Q: The target is an ABM domain-containing protein from Bacillales. Its site spans strands and helices and mixes oily side chains with charged ones, so how can a nanobody cover the former while satisfying the latter?
Target sequence: MSQFSLFGKFTVEEENRDLLADILLEAAESMKEQEACEVYIVSVSESEADAVYVYETWRDEEAHQASLSLEVTQKLISRAKPIITGMERIQSLKTLGGKGV
Starting nanobody: QVQLVQSGGGLVQAGGSLRLSCAASVRVDNLLKIGWYRQAPGKQRELVADISIQGRIKYADSGKGRFTISRDNAKNTVYLQMNRLKPEDTAVYYCHAKELLSYGEEAWGQGTQVTVSS

Modelled complex:
Amino acid sequence: MSQFSLFGKFTVEEENRDLLADILLEAAESMKEQEACEVYIVSVSESEADAVYVYETWRDEEAHQASLSLEVTQKLISRAKPIITGMERIQSLKTLGGKGV
Amino acid sequence: QVQLVQSGGGLVQAGGSLRLSCAASVRVDNLLKIGWYRQAPGKQRELVADISIQGRIKYADSGKGRFTISRDNAKNTVYLQMNRLKPEDTAVYYCHAKELLSYGEEAWGQGTQVTVSS
């Protein structure tokens, strides 16, 4: 069965990258309680001091959309929004399977 | 995607007022942008007003001084108050939002017709 994956990034001022990464890692921890979320990975690149990348996999797109309405998700957005300067949806993906999924 | 459900609109005489409403499925103060676009027959869809996630409000020149955008965070609703309406305000009005955790994914309301008669 195929799953729904998103790959994207958020940009911040460089002094706020570690703060944003910490906020998103807290989001990743809360995803352990979301059965429909299979993967939520937060990454940084040595070549981009102003960006944090997220790769996420959900049972389907509807499951991802439903998570956005959760109180815990909305509170996380409230913490992140003061420091976000931009974002990019790099790719939406149909995940066919693989190790770790 | 974020669900945006519009209400309001209709037929009004020139000089009249209308208030458009848009209810969102998420907190409106957590959206990257939420606001209103319009499209008149034969024209491109154009911004009317929006509110950024930081709370900054932007108005297009066409409605400046006559239109007011506001949001009610308790009701997850954004409003467009349109006063002193003119026939050239006749258009379909669309609620529009950009969502943060979908990395800028756009959502559009269903549209509502506003018709201003002379």

A: It begins with CDR3 against the target's strands and CDR1 along a helical stretch. Numbering is sequential along each chain, not by an antibody scheme. All structures and changes in binding described here are predictions rather than measurements.

Q: The first step is V26T+S102G. The binder's V26, in CDR1, rests against the target's L68, S69 and Q74, while S102 in CDR3 grazes H64, L68 and R89. What happens?

A: The pair is predicted to be deleterious and is dropped. The variant cannot be placed reliably. Threonine makes a nonpolar contact more polar and glycine loosens the loop, so either could be responsible.

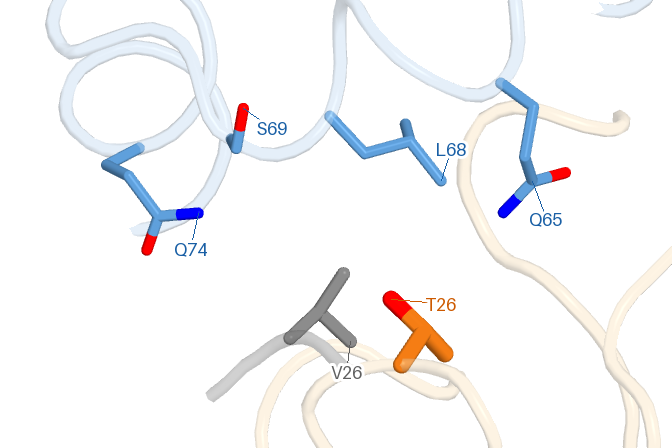
V26T near the target's Q65, L68, S69 and Q74, with the old side chain gray, the new one orange and target residues blue. The close-ups each come from a single predicted structure, whose polar contacts are dashed; the text follows the consensus of the predictions, so the two can differ.

Q: What about N30V+L100V? N30 in CDR1 hydrogen-bonds to the target's Q74, S78 and K81 and touches I77. L100 in CDR3 meets F10 and I84.

A: This is computed to be unfavorable, and the binder's position becomes uncertain. Valine cannot make asparagine's side-chain hydrogen bonds, a plausible cost, though L100V may also contribute.

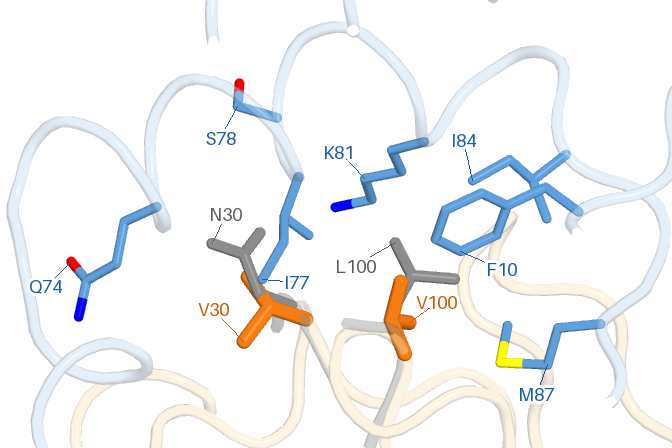
N30V+L100V with the target's F10, Q74, I77, S78, K81, I84 and M87.

Q: In CDR3, L101 lies against the target's F10 and I77, and E105 forms a salt bridge with R89 while sitting near E61. How does L101K+E105Y fare?

A: The modelled interface deteriorates sharply, leaving no dependable pose. Putting a charge among oily residues and removing a salt bridge could both be costly.

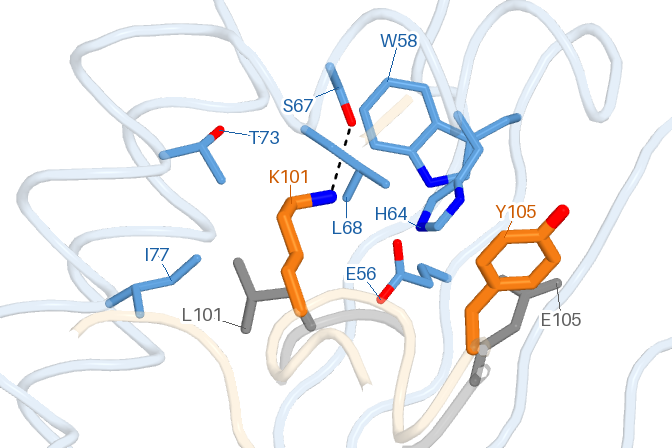
L101K+E105Y with the target's E56, H64, L68 and I77.

Q: L101V+Y103D changes that leucine along with Y103, which covers the target's L6, G8, F10 and R89 and hydrogen-bonds to E56. What is the result?

A: It is predicted to be strongly deleterious, with no trustworthy placement. Aspartate would replace a broad ring with a negative charge near the acidic E56, and valine has less reach than leucine. Their effects cannot be separated.

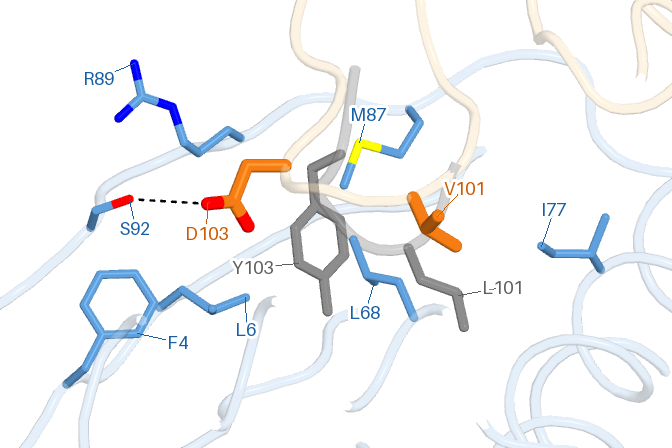
L101V+Y103D with the target's L6, L68, I77, M87 and R89.

Q: And R27K+L100V? R27 in CDR1 touches the target's Q74, makes a backbone hydrogen bond to it, and lies near the similarly charged K81. L100 still meets F10 and I84.

A: The combination is predicted to be neutral, so the starting design stays. K27 keeps the Q74 contacts, V100 touches F10, I77 and M87, and the binder's L101 gains L76. Valine seems tolerable at 100, which points toward N30V as the earlier problem.

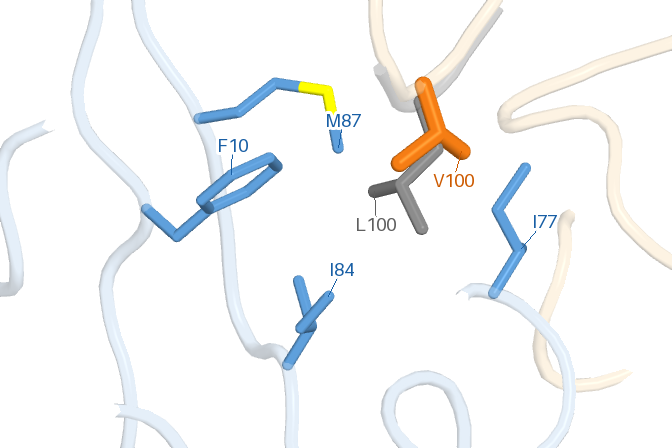
L100V with the target's F10, I77, I84 and M87.

Q: D29 in CDR1 holds the target's K81 through a salt bridge and a backbone hydrogen bond. What does D29I do?

A: On its own it is computed to be unfavorable. No reliable pose emerges, but isoleucine cannot pair with lysine's charge, which suggests that the salt bridge helps anchor CDR1.

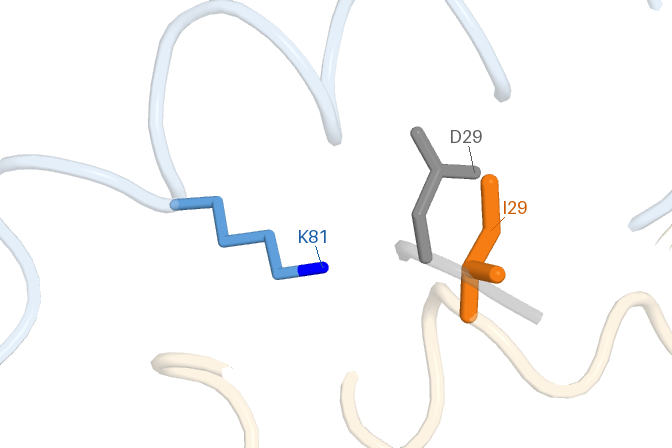
D29I beside the target's K81.

Q: E105D shortens the binder's acid that bridges to R89 and sits near E61. Does length matter?

A: Apparently little: the mutation is predicted to be neutral and is not kept. D105 retains both the salt bridge and the nearby like charge. Elsewhere, the binder's Q1 gains side-on contact with Q65 and V26 loses L68.

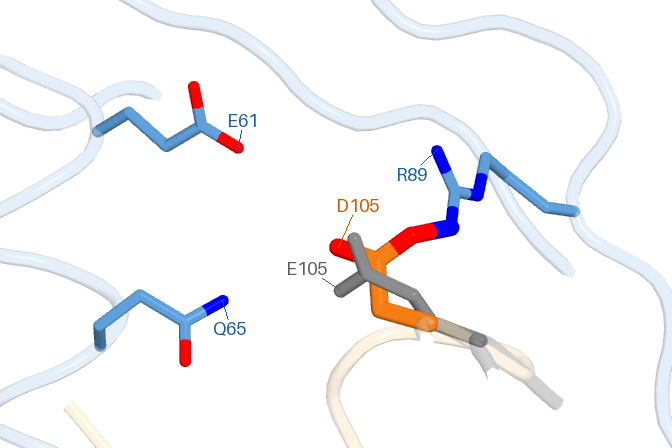
E105D with the target's E61, Q65 and R89.

Q: Next is L32Q+L101M. L32 in CDR1 touches the target's M87, and L101 contacts F10 and I77. What follows?

A: The modelled interface improves, and this becomes the best design so far, with both mutations carried forward. Q32 still touches M87, M101 adds L76 to leucine's partners, and L100 gains M87. Flexible, nonpolar methionine may fit this oily recess better, although neither mutation is tested alone.

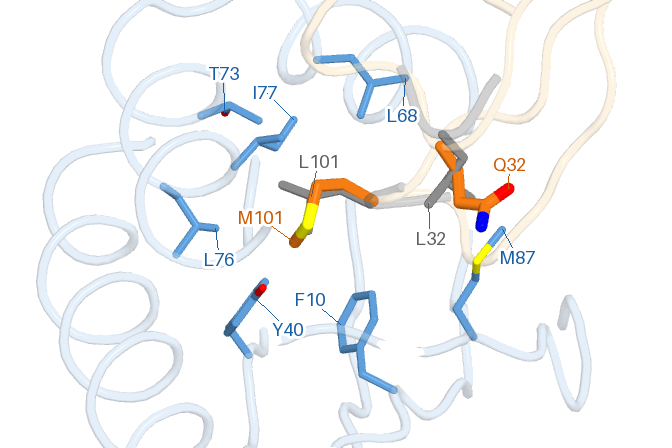
L32Q+L101M with the target's F10, L76, I77 and M87.

Q: On that design, what about I53Y+M101Y? I53 in CDR2 leans on the target's K81, and M101 meets F10, L76 and I77.

A: The pair is computed to be unfavorable despite new hydrogen bonds. Y53 keeps K81 and bonds to the backbone of I84, while Y101 bonds to Y40 and touches L68, T73 and I77. However, positions 100 and 101 both lose F10, and E99 loses L68. The rigid rings may shift CDR3 away from its hydrophobic seat.

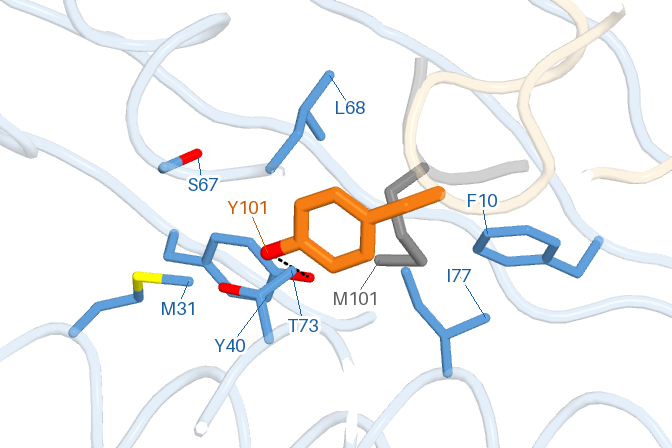
M101Y with the target's F10, Y40, L68, T73 and I77.

Q: L100 now touches the target's F10, I84 and M87, while S102 only brushes H64 and R89. How does L100Q+S102N compare with the best design so far?

A: It is predicted to be highly deleterious, and the binding arrangement is unresolved. A polar amide probably suits leucine's oily surroundings poorly, and asparagine may crowd position 102.

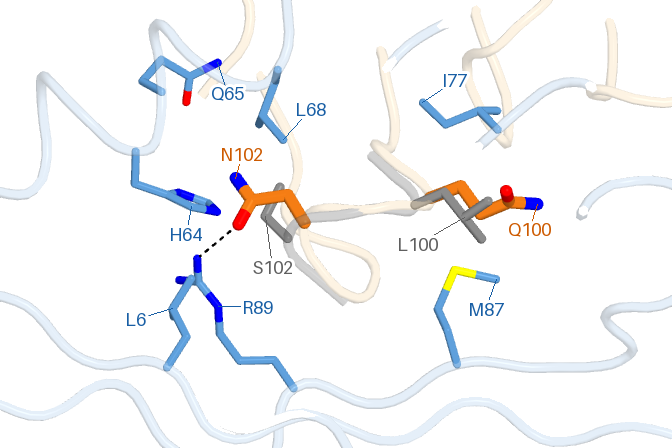
L100Q+S102N with the target's H64, L68, I77, M87 and R89.

Q: N30D+Y103N alters the binder's hydrogen-bonding partner for Q74, S78 and K81, plus the ring over L6, G8 and F10. Y103 also bonds to E56 and, backbone to backbone, to R89. What is predicted?

A: The modelled interface deteriorates greatly, with no credible pose. Aspartate lacks asparagine's side-chain hydrogen-bond donor, and asparagine cannot cover the strands as tyrosine does. Either loss could matter.

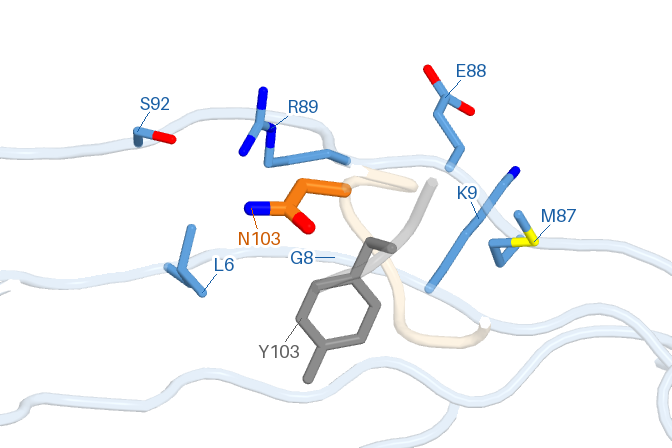
Y103N laid onto the earlier design's pose, with the target's L6, G8, M87 and R89.

Q: What of R27I+G104D? R27 rests against the target's Q74 near K81, and G104 in CDR3 just reaches M87.

A: This is computed to be very unfavorable, and the binder cannot be positioned with confidence. Isoleucine removes a long polar side chain, while aspartate adds bulk and charge where the loop may need glycine.

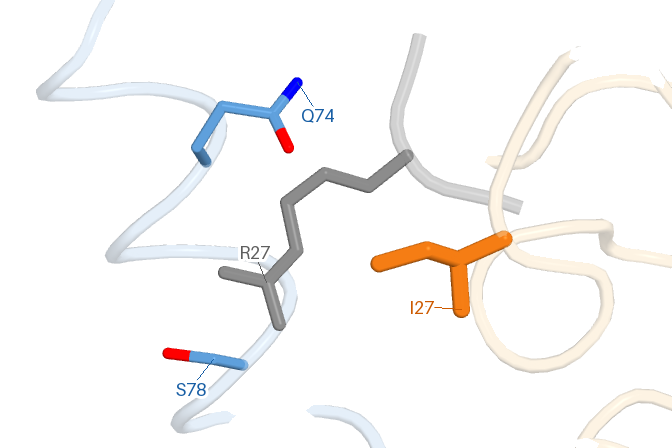
R27I with the target's Q74 and S78.

Q: K33 in CDR1 has no persistent contact with the target. Does K33V change anything?

A: It is predicted to be neutral and is not adopted here. V33 makes no lasting contact either, consistent with a position outside the interface.

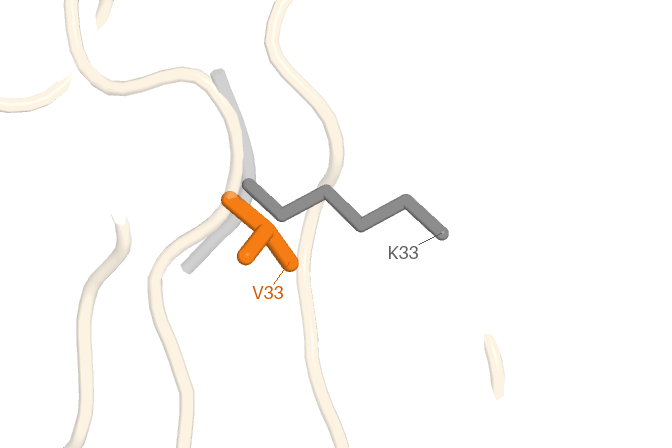
K33V, with no target residue close enough to be drawn.

Q: And G104M alone, at the glycine that skims the target's M87?

A: The modelled interface deteriorates severely, and no pose is dependable. With aspartate also present in a much poorer variant, the likely explanation is that this position lacks room or needs glycine's backbone freedom.

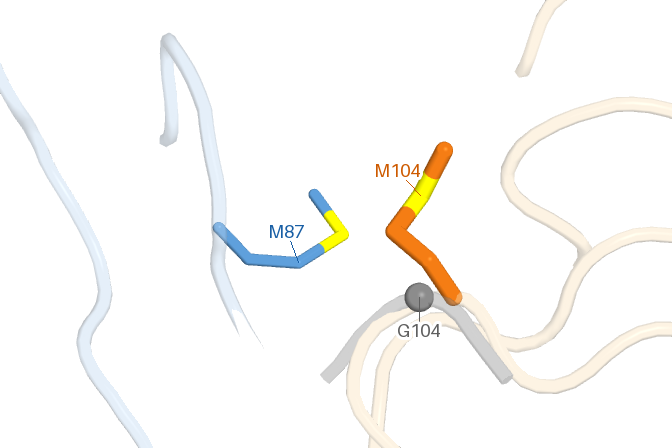
G104M beside the target's M87.

Q: L100I moves the branch point of the side chain touching the target's F10, I84 and M87. How does it fare?

A: It is predicted to be beneficial and joins the best design so far. I100 touches F10 and M87 with no added partner, so the contacts do not explain the gain. Isoleucine might fit more snugly or steady the loop.

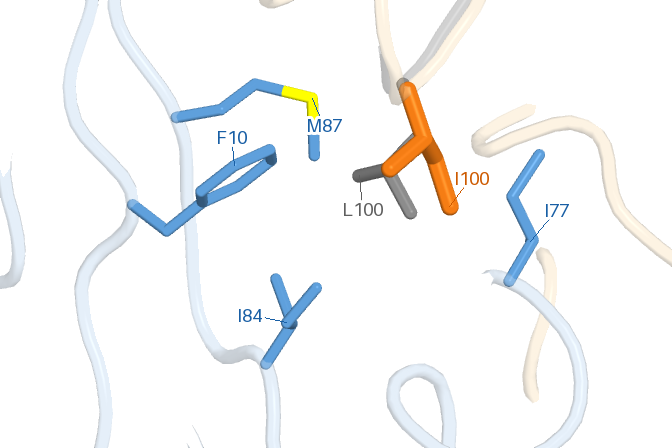
L100I with the target's F10, I77, I84 and M87.

Q: Consider Q54S+S102R. Q54 in CDR2 lightly touches the target's K81 and I84, and S102 grazes H64, L68 and R89.

A: The pair is computed to be strongly unfavorable. R102 forms a salt bridge with E61 and lies against H64, and M101 gains H64, L68 and T73. But S54 loses steady contact, V26 leaves S69, and R27 loses hydrogen bonds to Q74 and S78. The new bridge may come at the price of shifting CDR1, though Q54S could share the blame.

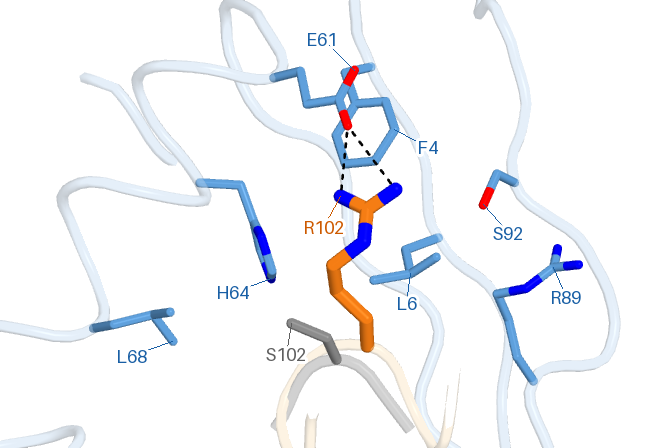
S102R with the target's E61, H64, L68 and R89.

Q: What happens with Q32F+K33V? Q32 touches the target's M87, while K33 has no stable partner.

A: This is computed to be favorable, and both mutations enter the best design so far. F32 spreads over I84, T85, G86 and M87. The binder's Q54 gains hydrogen bonds to the backbone of K81 and I84, and K98 reaches M87, although V26 loses S69 and R27 loses Q74. V33 remains out of contact and was neutral alone, so the ring covering the strand probably supplies the gain.

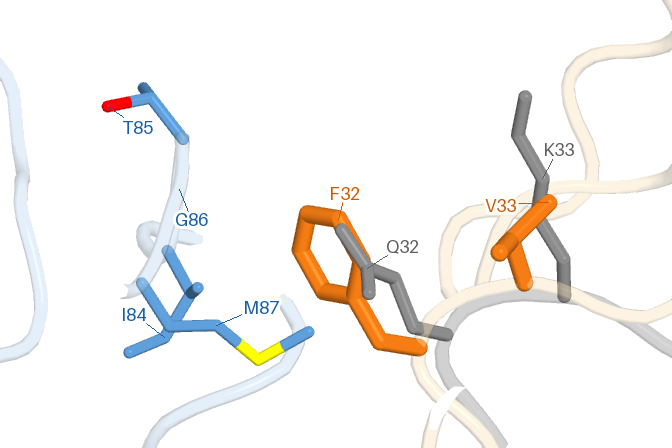
Q32F+K33V with the target's I84, T85, G86 and M87.

Q: And E99Q+Y103F? E99 in CDR3 touches the target's L68. Y103 contacts L6, G8, F10, V54, E56 and R89, with hydrogen bonds to E56 and the R89 backbone.

A: The pair is predicted to be deleterious and is discarded. F103 still covers the strands and keeps the backbone bond, but has no hydroxyl for E56. Q99 only brushes L68 and M87, and I100 loses I77 and M87. The missing hydrogen bond is a plausible cause, though E99Q is not excluded.

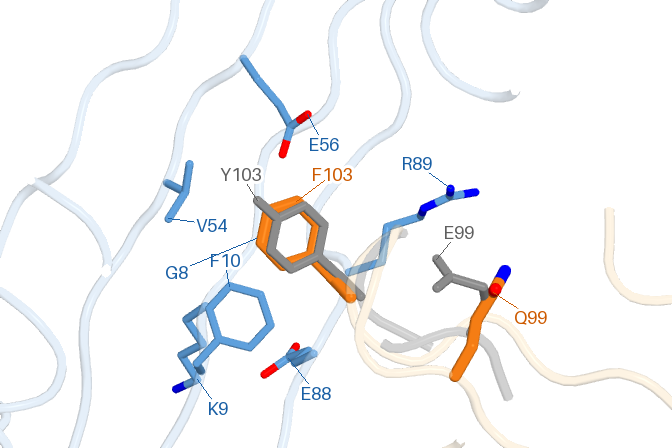
E99Q+Y103F with the target's G8, F10, V54, E56 and R89.

Q: Which design is best overall?

A: The one carrying L32F+K33V+L100I+L101M. It is predicted to bind far better than the start, with moderate confidence in its modelled interface.
Final nanobody: QVQLVQSGGGLVQAGGSLRLSCAASVRVDNLFVIGWYRQAPGKQRELVADISIQGRIKYADSGKGRFTISRDNAKNTVYLQMNRLKPEDTAVYYCHAKEIMSYGEEAWGQGTQVTVSS

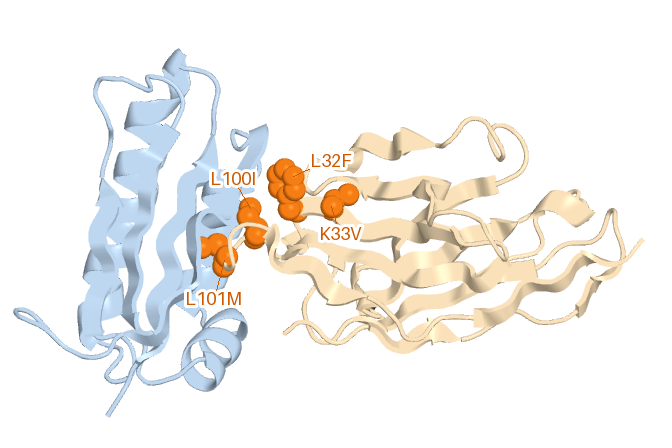
The final complex, with the target pale blue, the binder pale orange and side chains that differ from the start as orange spheres.

Q: So what does this target want from a binder?

A: The predictions favor a nonpolar center with polar anchors around it. On the binder, that means isoleucine at 100 and flexible methionine at 101, together covering the target's F10, L68, L76, I77, I84 and M87, and phenylalanine at 32 over I84 through M87. Tyrosine at 103 appears to suit the strands while bonding to E56.

Around these, they favor keeping the binder's D29 for the target's K81, N30 for Q74, Q54 for the backbone of K81 and I84, and either acid at 105 for R89. They argue most directly against removing the acid at 29 or replacing glycine at 104 with a bulky residue. Paired mutations also caution against polar or charged residues at 100 and 101, shrinking Y103 or removing its hydroxyl, and replacing S102. A new hydrogen bond or salt bridge need not help if existing contacts are lost with it.